The target is yeast small ribosomal subunit protein uS19: SQAVNAKKRVFKTHSYRGVDLEKLLEMSTEDFVKLAPARVRRRFARGMTSKPAGFMKKLRAAKLAAPENEKPAPVRTHMRNMIIVPEMIGSVVGIYNGKAFNQVEIRPEMLGHYLGEFSITYTPVRHGRAGATTSRFIPLK

The starting binder is a nanobody: QLQLVESGGGLVQAGGSMRLSCAASRNVGNDIMGWHRQAPGKQRELVAKIYDGLTLYADSVKGRFTISRDNTKNTVYLQMNSLKVEDTAVYYCAASLHPGRLLYWGQGTQVTVSS

Predicted complex (target, then binder):
């Protein structure tokens, strides 16, 4: 086989809905959307049109700059509602959670999900309140 | 599977020009495409890479070499100008869809620069 002669093949064990990783990486976003479940297709129908362009360009630049056999440098973003597409596989993204950027390597299993699903929103610890506290209009907490 | 076939190498005098081509067996618009070279007794080194219009060059070739691609022909080019004897090497085309893993190489084409 040509792959054995040139370079060892490493990604045969990953798939998305019956399509291997190598074929996923070759596809356009439009073709990926046709493959995706209805919930994901709906997300794309409601998705943002030009916002990701600067972020995607930074991801491409990071992949280009990475030496062979190394992960790309992380790219930070606040865009938690960005839908993960095949072009993003193999990138490293710092995803803002309200306090910090959580660093995540994008894997094929994440396709069609929102970025924010992989960086849990920061919420300060809250103590529960016992019962109703309507005897004063100023809350104890 | 991806097959890469280089062409355009040969003998050229110092100061001359040569264009290498790399024909791919599928659309490579999503690939990071590159040229590497290996001179006798040396390790293979990066010459140039291209990804979606962004380019990167080794310092030794900046200003003299230009990488380009034609996605309608699935072909990547390396235009080499002002060639020097130290540019003599086997030149390999490379393609990657995933950093550090899915990396394919062509068989190489010899470039020999005579003084």
């Amino acid at each position: 086989s040509q792959a054995v002669n040139a370079k060892k093949r490493v990604f045969k064990t990953h798939s998305y809905r019956g399509v291997d990783l190598e074929k996923l990486l070759e596809m356009s976003t439009e073709d990926f959307v046709k493959l995706a479940p209805a919930r994901v297709r709906r997300r794309f129908a409601r998705g943002m049109t030009s916002k990701p362009a600067g972020f995607m360009k930074k991801l491409r630049a990071a992949k280009l700059a990475a030496p062979e056999n190394e992960k790309p440098a992380p790219v930070r973003t606040h865009m938690r509602n960005m839908i993960i597409v095949p072009e993003m596989i193999g990138s490293v993204v710092g995803i803002y959670n309200g306090k910090a950027f959580n660093q995540v390597e994008i894997r094929p299993e994440m396709l069609g999900h929102y970025l924010g699903e992989f960086s849990i929103t920061y919420t300060p610890v809250r103590h529960g309140r016992a019962g109703a506290t309507t005897s004063r209009f100023i809350p104890l907490k | 599977q991806l097959q890469l076939v280089e062409s355009g190498g040969g003998l050229v005098q110092a100061g001359g020009s040569m264009r290498l081509s790399c024909a791919a067996s599928r659309n490579v618009g999503n690939d990071i495409m590159g040229w590497h070279r290996q001179a006798p007794g040396k390790q293979r080194e990066l010459v140039a890479k291209i990804y979606d219009g962004l380019t990167l060059y080794a310092d030794s070739v900046k200003g003299r070499f230009t990488i380009s691609r034609d996605n309608t022909k699935n072909t990547v080019y390396l235009q080499m100008n002002s060639l020097k004897v130290e540019d003599t090497a086997v030149y390999y085309c490379a393609a990657s869809l995933h950093p550090g893993r899915l990396l394919y190489w062509g068989q190489g084409t010899q470039v020999t620069v005579s003084s």

The site spans two helical patches and the surface beside them. The binder's CDR1 and CDR3 loops meet the acidic patch around target Glu22, Leu25 and Glu26, while CDR2 lies against target Arg60, Lys63 and Leu64. CDR3 also reaches target Phe11, Ile89 and Gly90. Numbering is sequential along each chain and follows no antibody scheme. All structures and changes in binding here are computed, not measured.

In round 1, the model estimates that Gly29Arg + Asp52Phe + Leu97Arg boosts binding. Arg97 keeps leucine's contact with target Leu25 and adds salt bridges to Glu22 and Glu26, while Arg29 hydrogen-bonds to the backbone of target Glu26. Phe52 gives up a salt bridge to target Arg60 but rests against it and Glu87. Positive charge plausibly suits the acidic patch, though no edit is isolated. This variant becomes the working design.

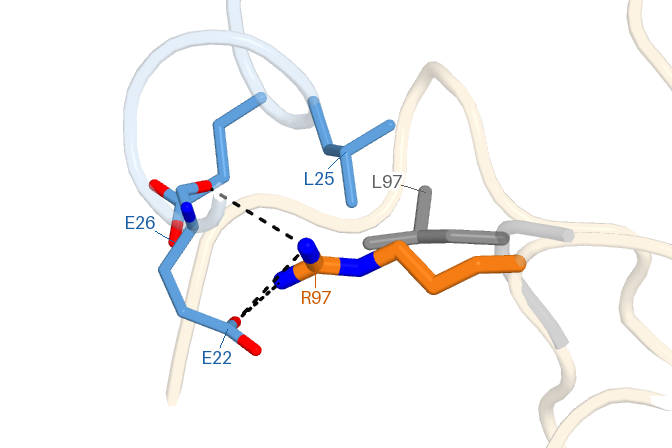
Leu97Arg, with the old side chain gray, the new one orange, and target Glu22, Leu25 and Glu26 blue. These views use one predicted model apiece and draw its polar contacts as dashes; only those that persist from model to model count as bonds in the text.

Round 2, Asn27Lys + Tyr51Asp + His98Thr, reads as a large predicted loss in affinity. Tyr51 lies across target Arg60, Lys63 and Leu64, which the short aspartate only grazes. Thr98 keeps histidine's contacts, and Lys27 meets target Glu26. Lost packing at binder position 51 is a likely cause, despite aspartate's complementary charge. The working design stands.

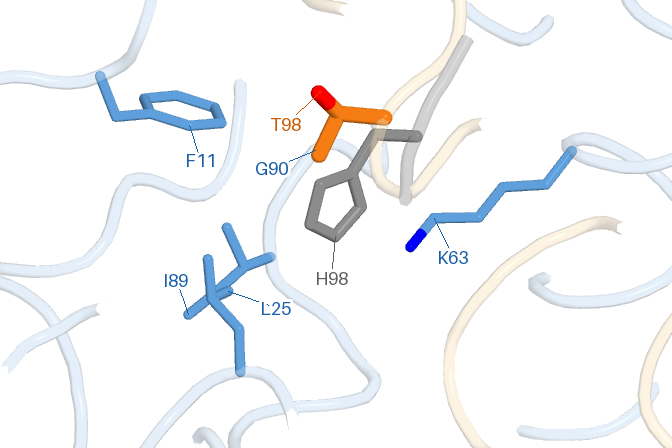
His98Thr beside target Phe11, Ile89 and Gly90.

Per the model, binding after Asn27Lys + Tyr51Arg + Leu54Asp in round 3 moves downward. Arg51 brings positive charge close to target Lys63, and Asp54 loses leucine's packing against target Arg60 and Ala61. The binder shifts, and its Asn30 loses hydrogen bonds to the target backbone. Repulsion and poorer packing may both contribute, and the edits are dropped.

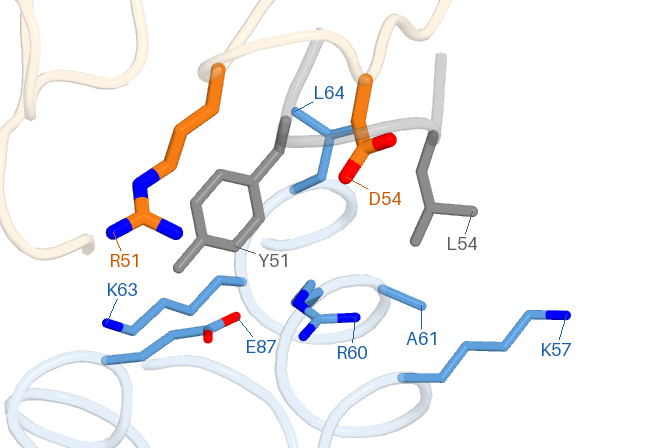
Tyr51Arg + Leu54Asp facing target Arg60, Ala61, Lys63 and Leu64.

For round 4, the model says Arg26Lys + Leu54Glu + Leu56Val strengthens the interface. In a shifted pose, binder Lys26 forms a salt bridge with target Glu22, as does the unedited Lys49 with target Glu68. Glu54 moves onto target Leu64, which Val56 touches as leucine did. The new charge pairs may explain the gain, and all three edits enter the working design.

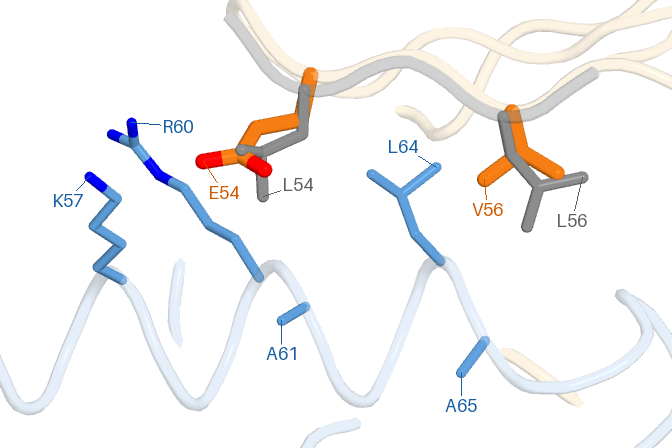
Leu54Glu + Leu56Val near target Arg60, Ala61 and Leu64.

If we introduce Lys26Arg + Ser96Leu + Pro99Gly in round 5, the prediction is roughly steady binding. Arg26 pairs with both target Glu22 and Glu26, and Leu96 touches target Glu68 as serine does. Gly99 loses most of proline's packing against target Lys63, Pro72 and Gly90. Gains and losses may cancel, and the working design is unchanged.

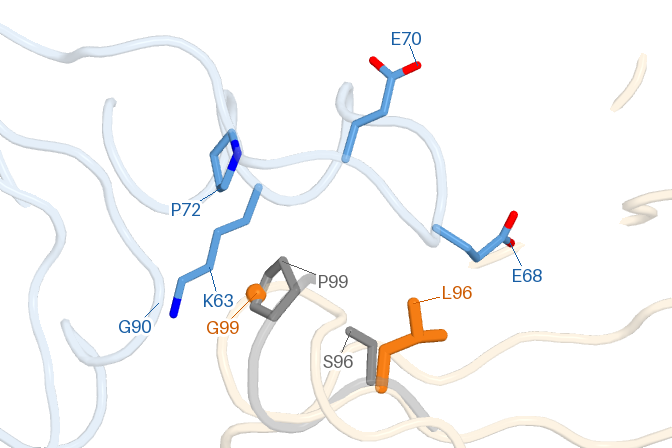
Ser96Leu + Pro99Gly with target Lys63, Glu68, Pro72 and Gly90.

In round 6, the Glu54Leu + His98Phe + Pro99Ala variant's engagement with the target is predicted to intensify slightly. Leu54 spreads over target Arg60, Ala61 and Leu64. Phe98 loses histidine's hydrogen bond to target Glu105 but reaches Pro108 as well as Ile89 and Gly90, while Ala99 stays against target Pro72 and Gly90. Broader nonpolar contact seems to narrowly outweigh the polar losses. These edits are carried forward.

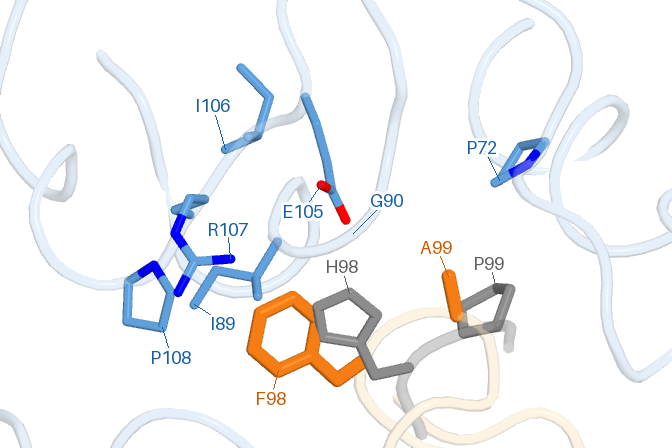
His98Phe + Pro99Ala among target Pro72, Ile89, Gly90 and Pro108.

The model estimates that round 7, Arg29Gly + Asn30Leu + Phe98His, diminishes binding. Gly29 loses arginine's hold on target Glu26 and Ser28. Leu30 finds new packing, but its side chain cannot make asparagine's hydrogen bonds to the backbone of target Leu25 and Met27. His98 no longer reaches target Pro108. Any of these losses could matter, and none of the edits is kept.

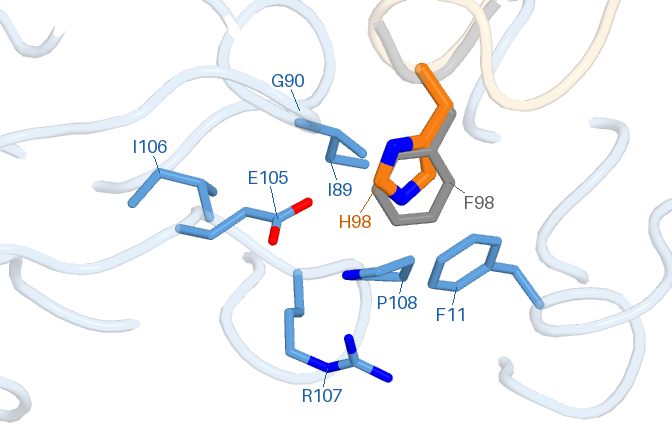
Phe98His near target Phe11, Ile89 and Pro108.

The reading on Asn27Tyr + Tyr51Trp + Arg97Asn, round 8, is a large loss in predicted affinity. Asn97 forfeits the salt bridge to target Glu26, and as the binder shifts, its Lys26 and Arg29 also lose bonds to the acidic patch. Trp51 keeps tyrosine's packing partners but not its hydrogen bond to target Lys63. Lost charge pairing and added bulk are both plausible causes. The variant is set aside.

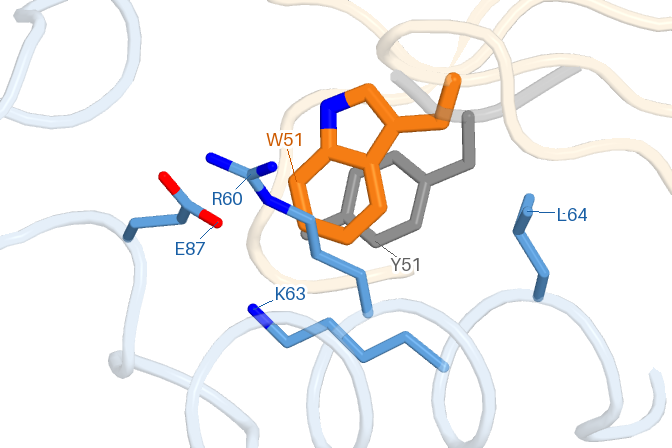
Tyr51Trp against target Arg60, Lys63, Leu64 and Glu87.

After Lys26Arg + Val56Tyr + Ser96Leu in round 9, modelled binding moves neither clearly up nor down. Arg26 again adds a salt bridge to target Glu26, but Tyr56 only brushes target Leu64, and Leu96 scarcely reaches target Glu68. Binder Tyr51 and Leu54 also slip off Leu64, perhaps offsetting the extra charge pair. The working design remains that of round 6.

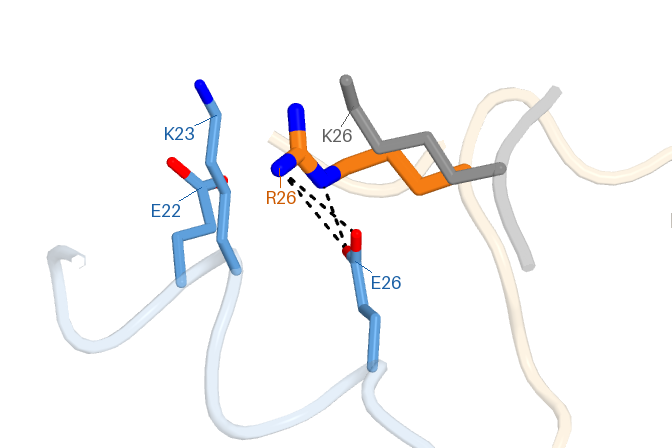
Lys26Arg beside target Glu22, Lys23 and Glu26.

In round 10, the model says Ile32Glu + Arg97His + Arg101Tyr greatly weakens the interface. His97 lacks the salt bridge to target Glu26, and Glu32 loses isoleucine's packing against target Lys63. Tyr101 removes a positive charge near target Lys71 and Arg107 and hydrogen-bonds to Lys8, Arg9 and Glu105. These attractive new contacts apparently cannot compensate, and the edits are discarded.

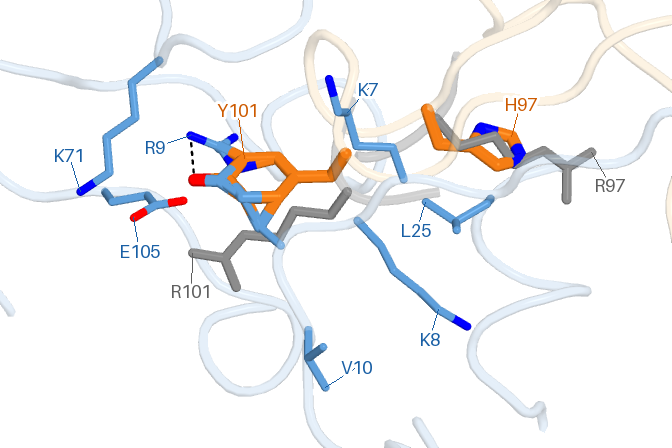
Arg97His + Arg101Tyr with target Lys8, Arg9, Leu25 and Glu105.

If we introduce Tyr51Gln + Phe98Thr + Ala99Tyr in round 11, we expect much looser binding. Gln51 retains only target Lys63 among tyrosine's partners. In the shifted pose, Thr98 leaves target Ile89, Gly90 and Pro108, and Tyr99 takes over that surface. A ring supplied from the neighbouring position may be a poor substitute, or the loss at position 51 may dominate. Nothing carries forward.

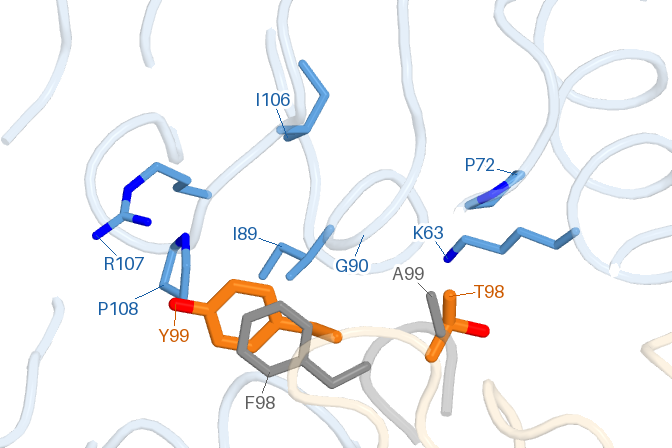
Phe98Thr + Ala99Tyr near target Pro72, Ile89 and Pro108, with the old binder laid onto the new pose.

In round 12, the Tyr51Met + Phe52Tyr + Phe98Tyr variant's predicted engagement remains about steady. Both new tyrosines keep the contacts of the phenylalanines they replace. Met51 still lies along target Arg60 and Lys63, suggesting that a flexible nonpolar chain can stand in for the ring. The working design is retained.

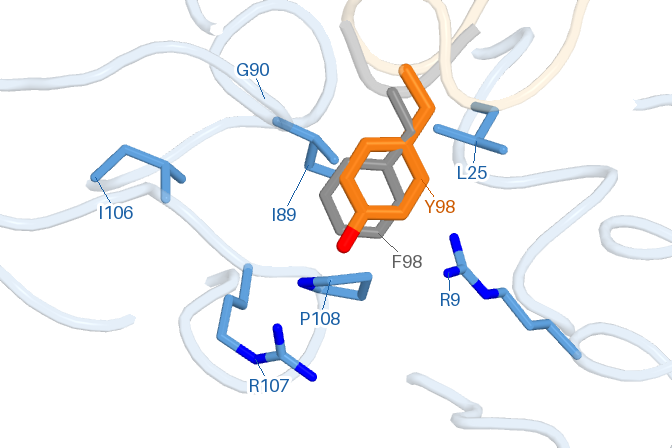
Phe98Tyr against target Ile89, Gly90 and Pro108.

For round 13, the model estimates that Arg29Asn + Phe52Ser + Leu103Ile leaves binding essentially unchanged. Asn29 makes no lasting target contact, Ser52 keeps target Arg60 but loses Glu87, and Ile103 leaves target Glu68. The contacts do not explain why these losses cost so little, but neither Arg29 nor Phe52 appears essential to the binder. The edits are not adopted.

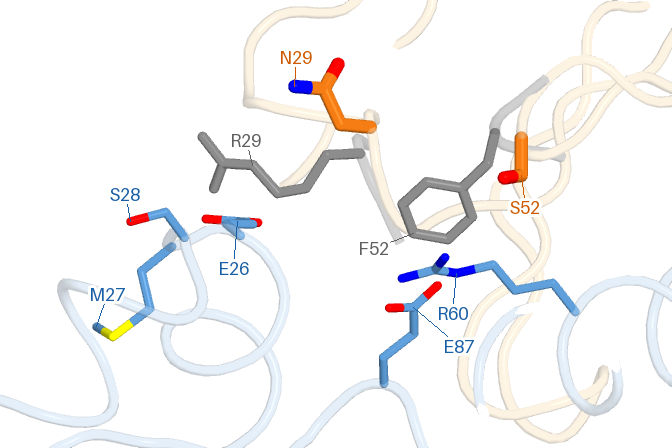
Arg29Asn + Phe52Ser with target Glu26, Ser28, Arg60 and Glu87.

Round 14, Asn30Leu + Thr55Pro + Phe98His, reads as a predicted loss in affinity. Leu30 again trades backbone hydrogen bonds for packing, His98 loses target Gly90 and Pro108, and Pro55 gives up a marginal contact with target Leu64. Rounds 7 and 14 share Asn30Leu + Phe98His, which implicates that pair without separating its members. The working design stays.

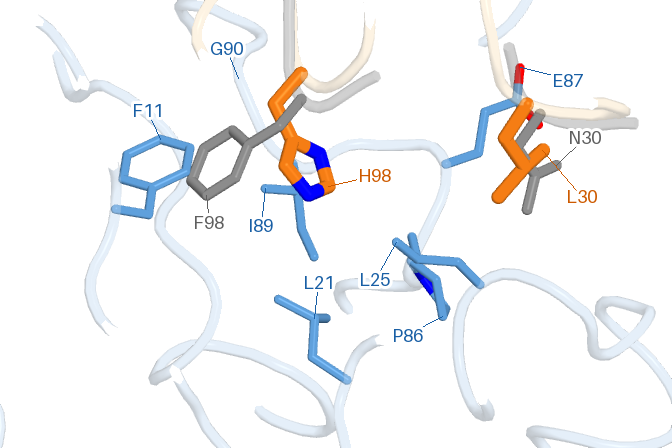
Asn30Leu + Phe98His near target Phe11, Leu25, Pro86 and Ile89.

Per the model, binding after Thr55Ile + Arg97Tyr + Leu103Lys in round 15 moves downward. Tyr97 has no stable partner, whereas arginine pairs with target Glu26. Lys103 gains a salt bridge to target Glu68, and Ile55 stays at the fringe of the interface. As in rounds 8 and 10, removing binder Arg97 is a likely contributor, and the variant is dropped.

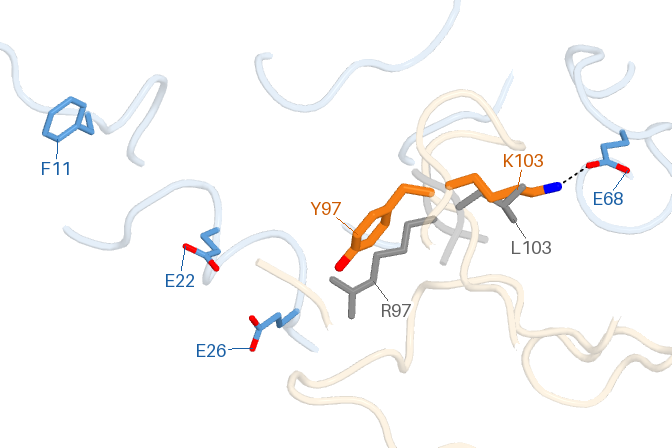
Arg97Tyr + Leu103Lys with target Glu22, Glu26 and Glu68.

In round 16, the model says Phe52Ser + Thr55Ile + Leu102Gly weakens the interface. Gly102 loses leucine's packing against target Phe11, and the shifted binder loses the salt bridge from its Lys26 to target Glu22. Ser52 again loses target Glu87, a change tolerated in round 13, and Ile55 only skims target Leu64. Suspicion therefore falls mainly on Leu102Gly, though Thr55Ile is not cleared. These edits are not kept.

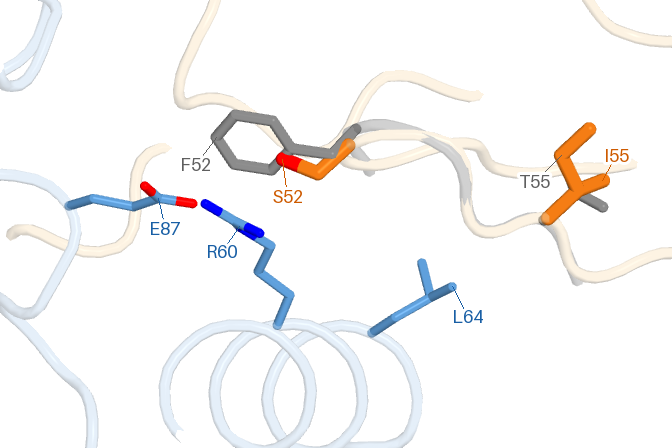
Phe52Ser + Thr55Ile beside target Arg60, Leu64 and Glu87.

The best design overall is the working design from round 6, which differs from the start by Arg26Lys + Gly29Arg + Asp52Phe + Leu56Val + Leu97Arg + His98Phe + Pro99Ala. It is predicted to bind far better than the start, and its interface is modelled with confidence.

Its sequence is: QLQLVESGGGLVQAGGSMRLSCAASKNVRNDIMGWHRQAPGKQRELVAKIYFGLTVYADSVKGRFTISRDNTKNTVYLQMNSLKVEDTAVYYCAASRFAGRLLYWGQGTQVTVSS

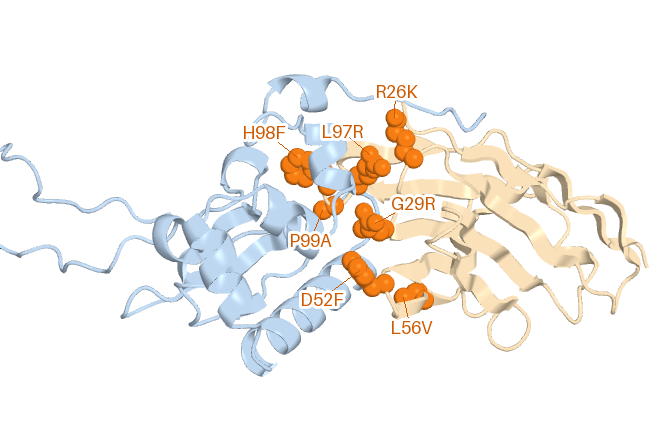
The whole final complex, with the target pale blue, the binder pale orange and side chains that differ from the start as orange spheres.

Because the edits come in groups, the preferences of single positions are inferences. The predictions favor positive charge facing target Glu22 and Glu26, with arginine at binder position 97 and either lysine or arginine at 26. Against target Arg60, Lys63 and Leu64, they favor packing over simple charge matching, with tyrosine or methionine at binder position 51, supported by Ile32 and Leu54. They also favor phenylalanine or tyrosine at binder position 98 to cover target Ile89, Gly90 and Pro108, with a compact residue beside it at 99. Binder Asn30, bonded to the target backbone, and Leu102, resting on target Phe11, appear worth keeping, while positions 29, 52 and 56 are more forgiving.

The binder edits to avoid are those found in variants predicted to bind more weakly: replacing Arg97 with an uncharged residue, putting a charged residue, glutamine or tryptophan at 51, exchanging Phe98 for threonine or histidine, and giving up the hydrogen bonds of Asn30 or the packing of Leu102.